The starting design is a 75-residue minibinder that sits against a bacterial glutaredoxin-like protein, meeting it mainly through three strands and a loop.

Target sequence: MKERNIVLFALSTCPACKKTRDLLDKNKIEYVLVELDLVDRDSRDKLLGEVRRFNPRETFPTLVVNKGEKVIVGYDYEASMSVFGATTDTGK

Starting binder sequence: PSKYLTLVSLDKDGELRQIAKVFSLKELKELKKKLKKMIKEGKKDVEFYFVYIEELFSKEERKVIKEMLKLIKEN

Computed backbone of the complex, before any changes:
């Protein structure tokens, strides 16, 4: 079974971000949580550049799977659930 | 809200990974040792970031965090 890299770019006070976090946590999905308002200002500029690579509007939440194989902007239950079912087969 | 600090790495390919998530002074000191080792042995193309709420940490804990931030800055 191939591990996924899932990154959630968020703001700690954002309701849609909370909904996405709660969904991921409820489904026991491993992910990297990056709350931009909880990093120092210099680090924030760099990490916002990473957000822009996947979501040019820099809106939150932005959920990134495997360095951009799938990008989900905003809270999206059906799209997010499809990520949980997307496993990497041994073929391709 | 829970007290924690997450160490995140960003590699040259743009992949973010969680290296550690810690909750106590003891764990912060252990993370500092791990961070020193990673920096000494690591390659130049990895950046480190901390995600945490400073106000939830004690003065002693914040001192360890600042020491780790200095290690990253000097790299």
């Amino acid at each position: 079974m191939k591990e996924r890299n899932i990154v959630l770019f968020a703001l700690s006070t954002c309701p849609a971000c909370k909904k996405t976090r709660d969904l991921l946590d409820k489904n026991k999905i491993e992910y990297v949580l990056v709350e931009l308002d909880l990093v120092d200002r210099d680090s924030r500029d760099k990490l916002l550049g990473e957000v822009r690579r996947f979501n040019p509007r820099e809106t939150f939440p932005t959920l990134v799977v495997n360095k951009g194989e799938k990008v989900i902007v905003g809270y999206d239950y059906e799209a997010s659930m499809s990520v949980f079912g997307a496993t990497t087969d041994t073929g391709k | 809200p829970s007290k924690y600090l997450t160490l995140v790495s960003l590699d040259k390919d743009g992949e973010l990974r969680q290296i550690a998530k810690v909750f106590s002074l003891k764990e912060l000191k252990e993370l500092k040792k791990k961070l020193k080792k990673m920096i000494k042995e690591g390659k130049k193309d990895v950046e480190f970031y901390f995600v945490y709420i400073e106000e939830l940490f004690s003065k002693e804990e914040r001192k360890v965090i600042k020491e780790m931030l200095k290690l990253i800055k000097e790299n």

On the binder's first strand, Val8 rests against target Val32 and Leu10 against target Glu50. On the second, Glu15 lies against target Asn5 and Lys67, and Gln18 meets target Val32. Between them, Leu16 makes a backbone hydrogen bond to target Asn5 and covers target Val7 and Phe9. The third strand sets Tyr49 against Ser43, Lys46 and Leu47 of a target helix, and Val51 against Leu38 and Val39 of a target loop. In the binder loop that follows, Tyr52 forms a backbone-to-backbone hydrogen bond with target Leu38, which Ile53 also touches.

All structures and outcomes here are computed predictions, and none comes from an experiment. Each design carries one mutation of the binder and is compared with the parent, the best design up to that point.

## Design 1: Gln18Leu

For the Gln18Leu variant, predicted binding is essentially unchanged. Glutamine on the second strand rests against target Val32, whereas leucine only grazes it. A salt bridge appears elsewhere, between binder Lys73 and target Asp42, but there is no net gain, and the starting design remains the parent.

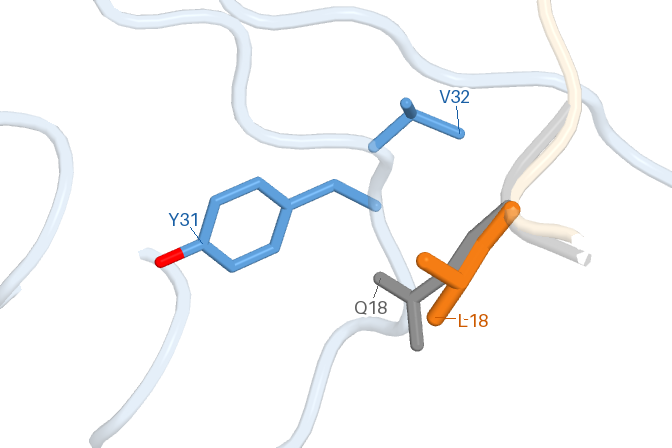
Gln18Leu beside target Tyr31 and Val32, with the old side chain in gray, the new one in orange and target residues in blue. Only one of the repeated predictions is pictured each time, with dashes for its possible hydrogen bonds; the text follows the consensus of the predictions, so the two can differ.

## Design 2: Glu47Tyr

Here Glu47Tyr lowers predicted binding. On the third strand, glutamate hardly reaches target Lys46, while tyrosine lies against it. The closer contact may not make up for removing a negative charge near the lysine, since opposite charges attract without touching. The mutation is not kept.

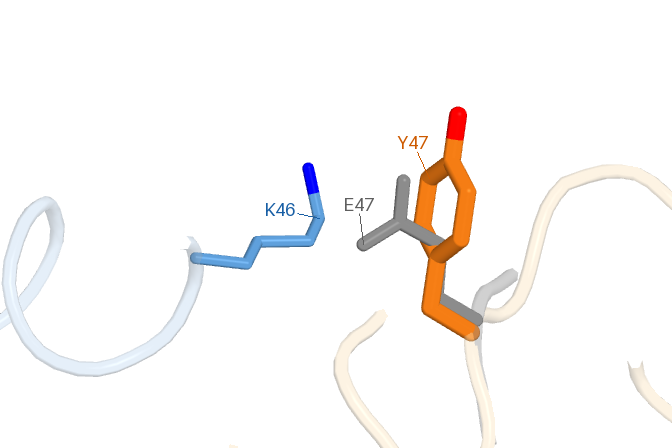
Glu47Tyr shown with target Lys46.

## Design 3: Tyr49Trp

In this model, Tyr49Trp appears to leave the binder far worse at binding the target. Tyrosine fits against target Ser43, Lys46 and Leu47, but with tryptophan the binder cannot be placed reliably. The fused rings may be too bulky for this spot on the helix, although no dependable contacts are available to confirm that. The parent is unchanged.

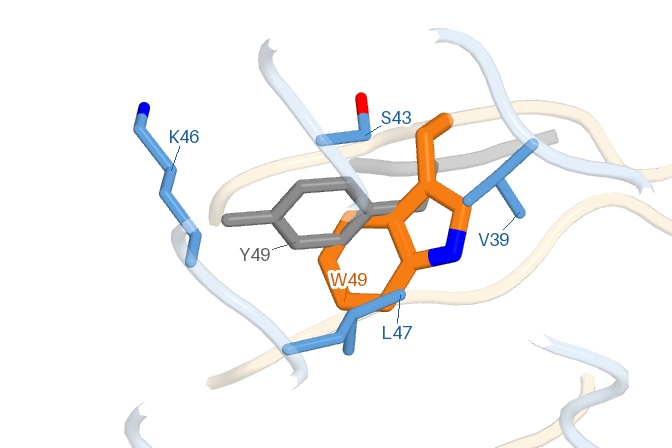
Tyr49Trp with target Val39, Ser43, Lys46 and Leu47.

## Design 4: Gln18Ile

Gln18Ile is predicted to be a roughly neutral change. Isoleucine preserves glutamine's contact with target Val32, and the salt bridge from binder Lys73 to target Asp42 appears again. Neither leucine nor isoleucine helps, which suggests that a more hydrophobic side chain has little to gain here. The mutation is set aside.

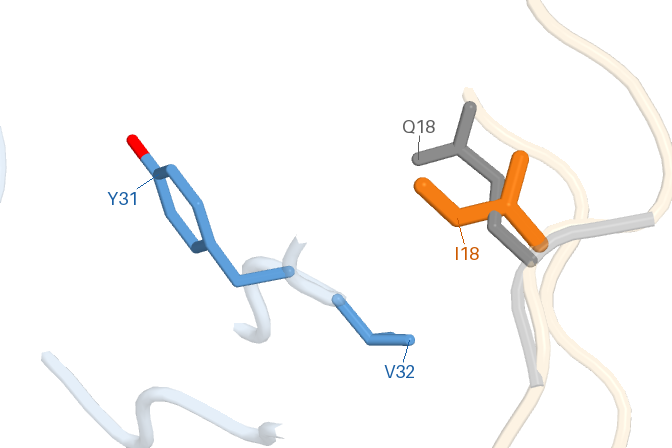
Gln18Ile next to target Tyr31 and Val32.

## Design 5: Phe50Leu

If Phe50Leu is applied to the binder, binding is expected to go up. Both side chains only brush target Leu38 and Val39, so the contacts do not explain the gain. Neighbouring side chains on a strand point in opposite directions, and leucine may fit better within the binder, supporting positions 49 and 51 from behind. This design becomes the parent.

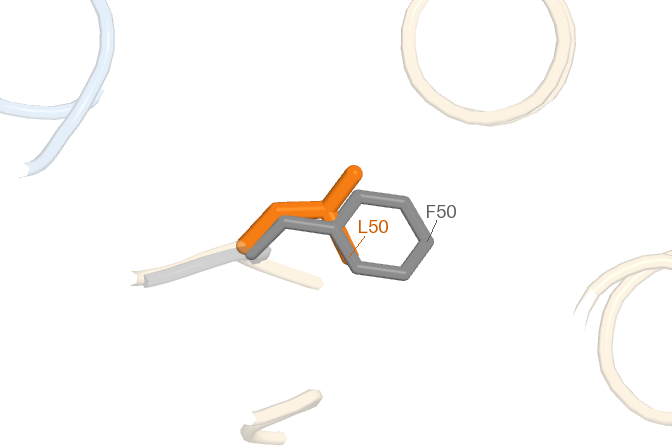
Phe50Leu, with no target residue near enough to be drawn.

## Design 6: Tyr49Trp with Leu50

For the Tyr49Trp variant of the new parent, predicted binding deteriorates sharply. Tyrosine's contacts with target Ser43, Lys46 and Leu47 again give way to an uncertain binding arrangement. Leucine at the adjacent binder position does not rescue tryptophan, consistent with a poor fit at position 49 itself. The parent keeps its tyrosine.

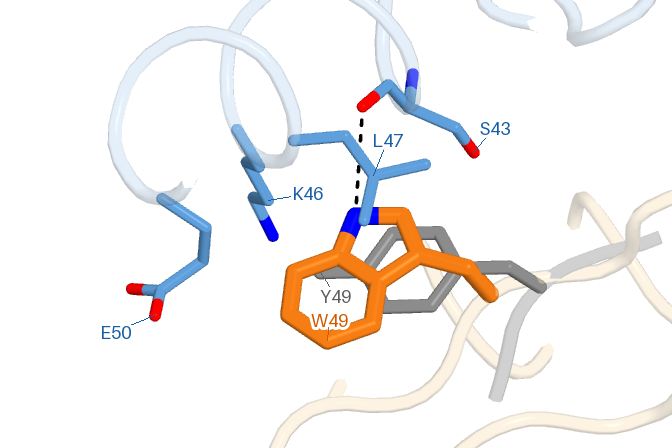
Tyr49Trp with target Ser43, Lys46, Leu47 and Glu50.

## Design 7: Leu50Ser

Here Leu50Ser reduces modelled binding. Serine, like leucine, makes only marginal contact with target Leu38 and Val39, so the cause is again not visible at the interface. The three residues tried suggest that the binder's own packing suits a medium-sized hydrophobic side chain better than an aromatic or a small polar one. Leu50 is retained.

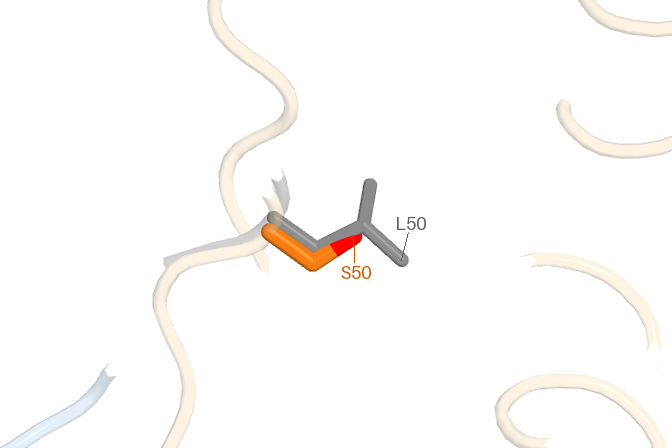
Leu50Ser, with no target residue within drawing range.

## Design 8: Tyr49Phe

In this model, Tyr49Phe appears to make the binder better at binding the target. Phenylalanine keeps the contacts with target Ser43, Lys46 and Leu47, and binder Asp13, in a loop, gains a backbone hydrogen bond to target Lys67. The mutation removes only a hydroxyl, so it may preserve the ring's fit while avoiding the cost of shielding a polar group from water. The new parent carries Phe50Leu and Tyr49Phe.

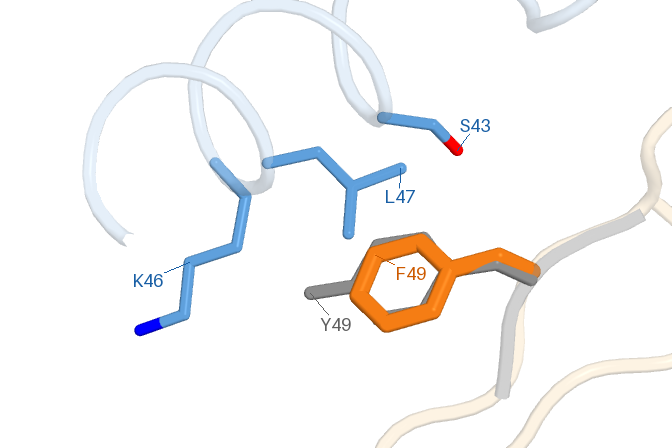
Tyr49Phe against target Ser43, Lys46 and Leu47.

## Design 9: Phe49Met

Phe49Met is predicted to give a much worse binder. Methionine still meets target Ser43 and Leu47 but loses Lys46, and the hydrogen bond from binder Asp13 to target Lys67 disappears. Hydrophobicity alone seems insufficient: a flexible chain probably covers this helix surface less well than a flat, rigid ring. Phe49 stays.

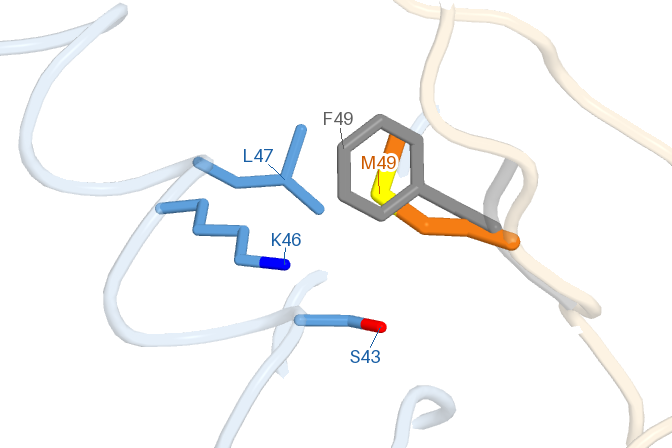
Phe49Met alongside target Ser43, Lys46 and Leu47.

## Design 10: Glu15Leu

If Glu15Leu is introduced, binding is expected to fall steeply. Glutamate on the second strand lies against target Asn5 and Lys67, whereas the leucine variant has no trustworthy placement on the target. An amide and a positively charged amine plausibly favor an acidic neighbour over a purely nonpolar one. The mutation is dropped.

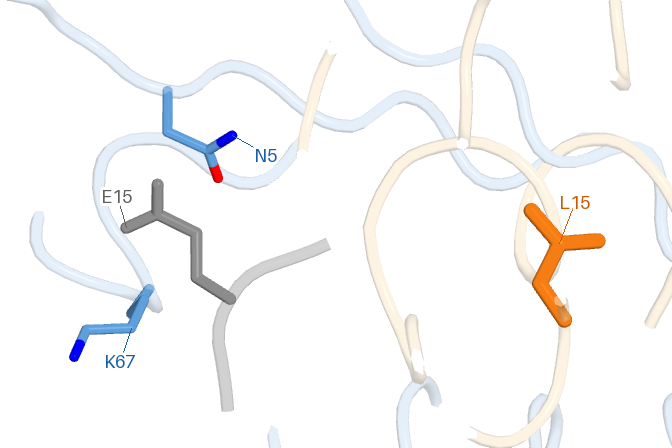
The Glu15Leu variant laid onto the parent's pose, with target Asn5 and Lys67.

## Design 11: Glu15Trp

For the Glu15Trp variant, computed binding weakens. Tryptophan keeps the contacts with target Asn5 and Lys67 and also reaches target Asn66. Both replacements at this position remove the negative charge near Lys67, and tryptophan's broader contact may offset only part of that loss. The parent retains Glu15.

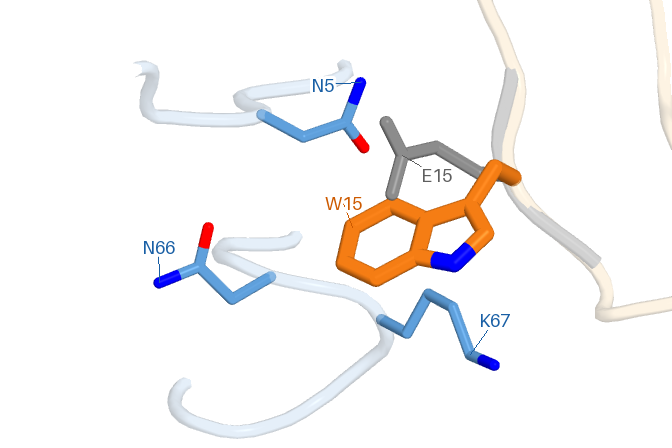
Glu15Trp with target Asn5, Asn66 and Lys67.

## Design 12: Arg17Met

Here Arg17Met keeps predicted binding about steady. Arginine and methionine both only skim target Val32 from the second strand. With so little contact, the positive charge appears to contribute little to the interface, and the parent stays as it is.

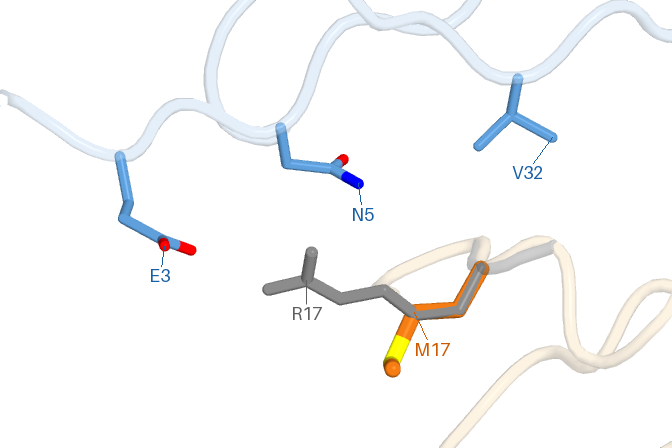
Arg17Met near target Glu3, Asn5 and Val32.

## Design 13: Tyr52Arg

In this model, Tyr52Arg appears to leave the binder much less able to bind the target. The backbone hydrogen bond with target Leu38 survives, so the contacts do not account for the drop. The tyrosine ring may help hold the binder's loop in shape, or a positive charge may be poorly tolerated there. Tyr52 is kept.

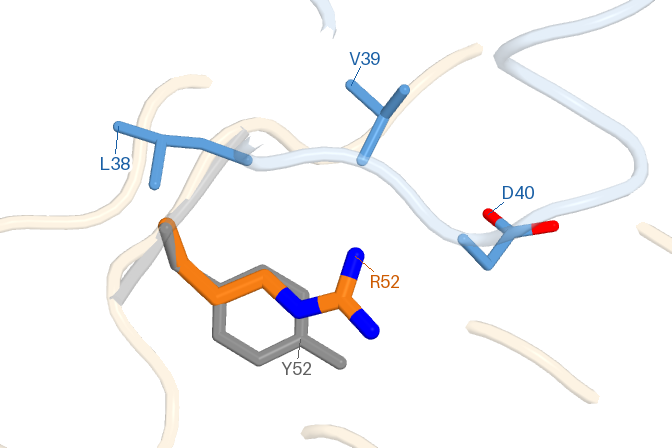
Tyr52Arg beside target Leu38, Val39 and Asp40.

## Design 14: Leu16Trp

Leu16Trp is predicted to give a better binder. Tryptophan retains the backbone hydrogen bond to target Asn5 and the contacts with target Val7 and Phe9, and extends to target Val32, Val34 and Leu47. Its broad indole ring probably fills a hydrophobic patch between the target's strands and helix that leucine only partly covers.

Elsewhere, Leu69 on the binder's second helix settles against target Asp40, while binder Gln18 loses its packing against target Val32. This design becomes the parent, adding Leu16Trp to Tyr49Phe and Phe50Leu.

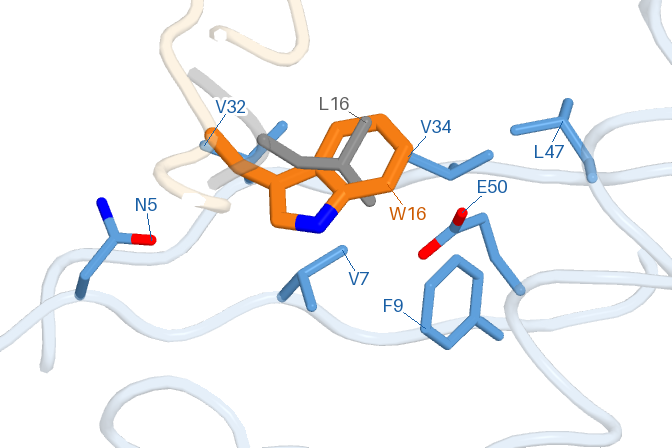
Leu16Trp among target Asn5, Val7, Phe9, Val32, Val34, Leu47 and Glu50.

## Design 15: Gly14Glu

If Gly14Glu is applied, binding is expected to drop substantially. Glycine, at the start of the second strand, lightly touches target Asn5 and Lys67. Glutamate forms a salt bridge with target Arg53, while binder Val51 gains contact with target Leu38 and binder Leu69 loses its hold on target Asp40. Glycine may allow a backbone shape or close approach that is worth more than the new charge pair. The mutation is not carried forward.

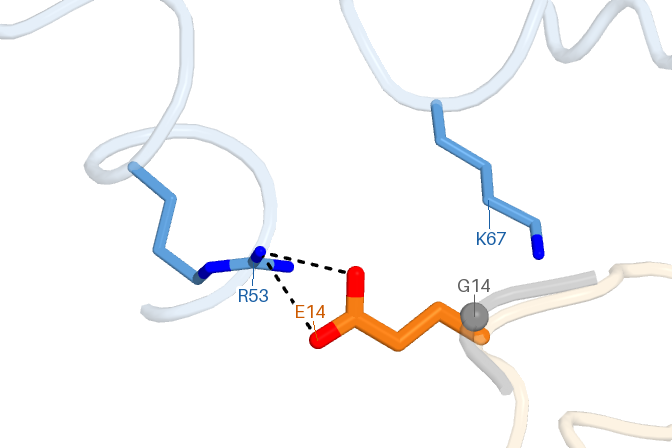
Gly14Glu with target Arg53 and Lys67.

## Design 16: Ile53Asn

For the Ile53Asn variant, modelled binding stays about the same. Asparagine rests against target Leu38, as isoleucine does. This loop position may be exposed enough for a polar side chain to keep the contact while remaining in touch with water. The parent is unchanged.

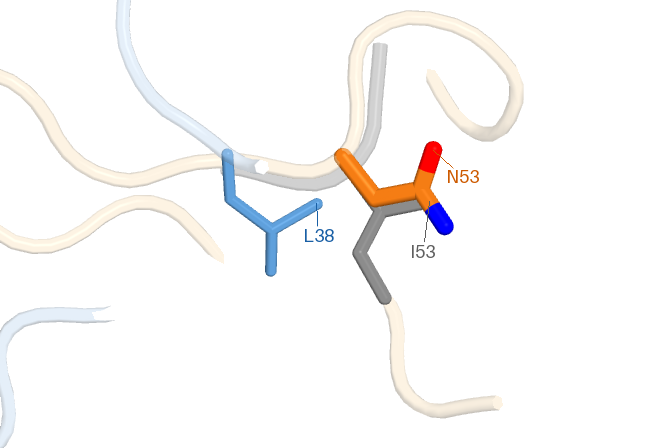
Ile53Asn next to target Leu38.

## Design 17: Arg17Glu

Here Arg17Glu leaves predicted binding roughly level. Glutamate, like arginine, scarcely contacts target Val32. Positive, neutral and negative side chains all fare similarly, suggesting that the target is largely indifferent to charge at this binder position. Arg17 remains in the parent.

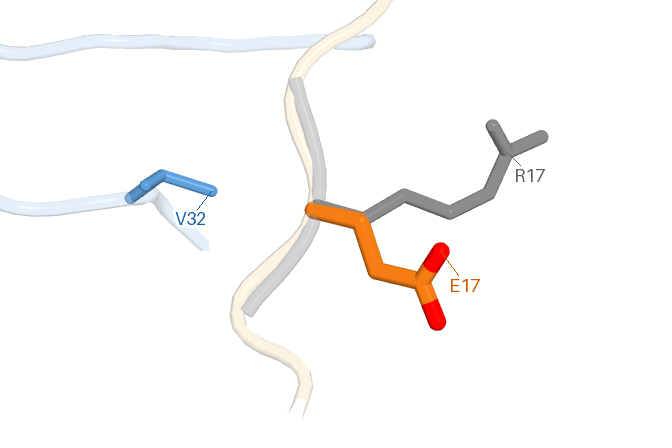
Arg17Glu shown with target Val32.

## Design 18: Leu69Lys

In this model, Leu69Lys appears to make binding to the target far worse. Leucine on the second helix sits against target Asp40, but lysine hardly meets it and forms no salt bridge, despite the opposite charge. Binder Val51 gains contact with target Leu38 without making up the difference. Leucine's nonpolar bulk may help seat the helix against both the target and the rest of the binder, and Leu69 is retained.

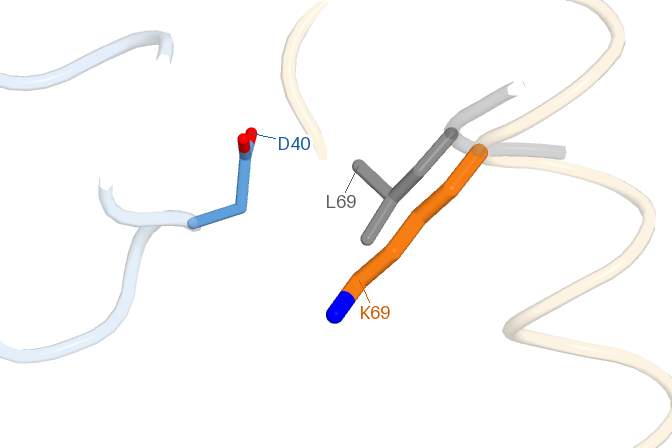
Leu69Lys beside target Asp40.

## Design 19: Trp16His

Trp16His is predicted to give a far weaker binder. Histidine keeps the backbone hydrogen bond to target Asn5 and the contacts with target Val7 and Phe9, but exchanges target Val32, Val34 and Leu47 for Glu50. The hydrogen bond from binder Asp13 to target Lys67 is also lost. Taken with leucine, this smaller, more polar ring suggests that the site rewards a large nonpolar surface more than aromatic character alone. Trp16 stays.

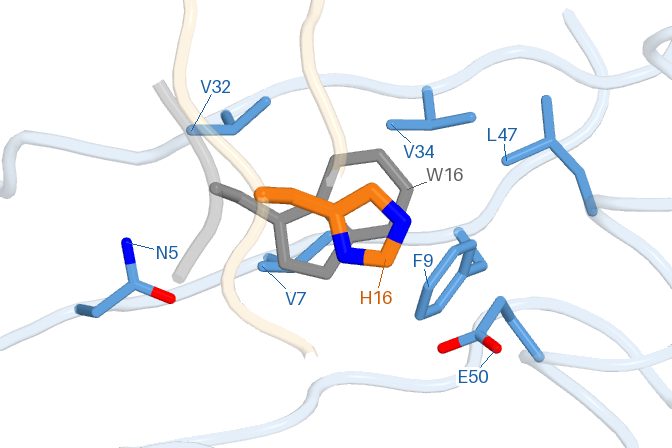
Trp16His among target Asn5, Val7, Phe9, Val32, Val34, Leu47 and Glu50.

## The final design

The best of the series is design 14, which combines Leu16Trp, Tyr49Phe and Phe50Leu. Its predicted binding is far better than that of the starting design, and its interface is modelled with confidence.

Final binder sequence: PSKYLTLVSLDKDGEWRQIAKVFSLKELKELKKKLKKMIKEGKKDVEFFLVYIEELFSKEERKVIKEMLKLIKEN

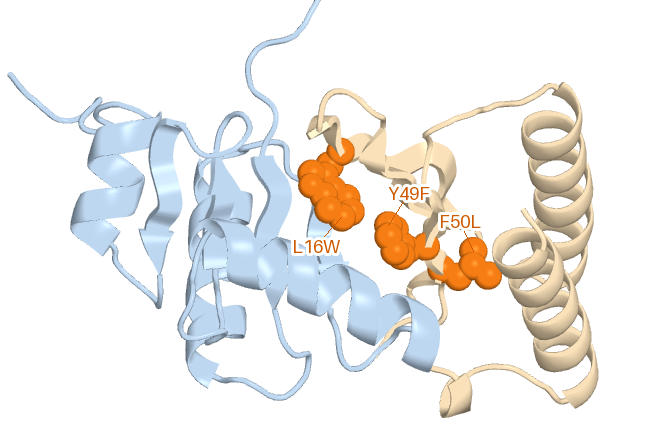
The whole final complex, with the target in pale blue, the binder in pale orange and the side chains that differ from the start as orange spheres.

## What the target favors

The predictions favor two aromatic anchors of different sizes. At binder position 16, tryptophan spans target Val7, Phe9, Val32, Val34 and Leu47 and outperforms leucine and histidine. At position 49, against target Ser43, Lys46 and Leu47, phenylalanine is preferred to tyrosine, while tryptophan and methionine fare very poorly.

Around these anchors, the final model has backbone hydrogen bonds from binder Asp13, Trp16 and Tyr52 to target Lys67, Asn5 and Leu38, respectively, and a salt bridge from binder Lys73 to target Asp42. Binder Val8, Leu10 and Val51 add packing against target Val32, Glu50 and Val39. The predictions also favor glycine at binder position 14, glutamate at 15, leucine at 50 and 69, and tyrosine at 52, although direct contacts do not explain the preferences at 50 and 52. Positions 17, 18 and 53 tolerate the substitutions tried.

The predictions argue against replacing Glu15 with a hydrophobic residue, putting a small polar residue at 50, or introducing the charged residues tried at 14, 52 and 69. An added contact or salt bridge is not enough by itself to raise predicted binding, which appears to depend on matching each side chain's size, shape and polarity to its surroundings.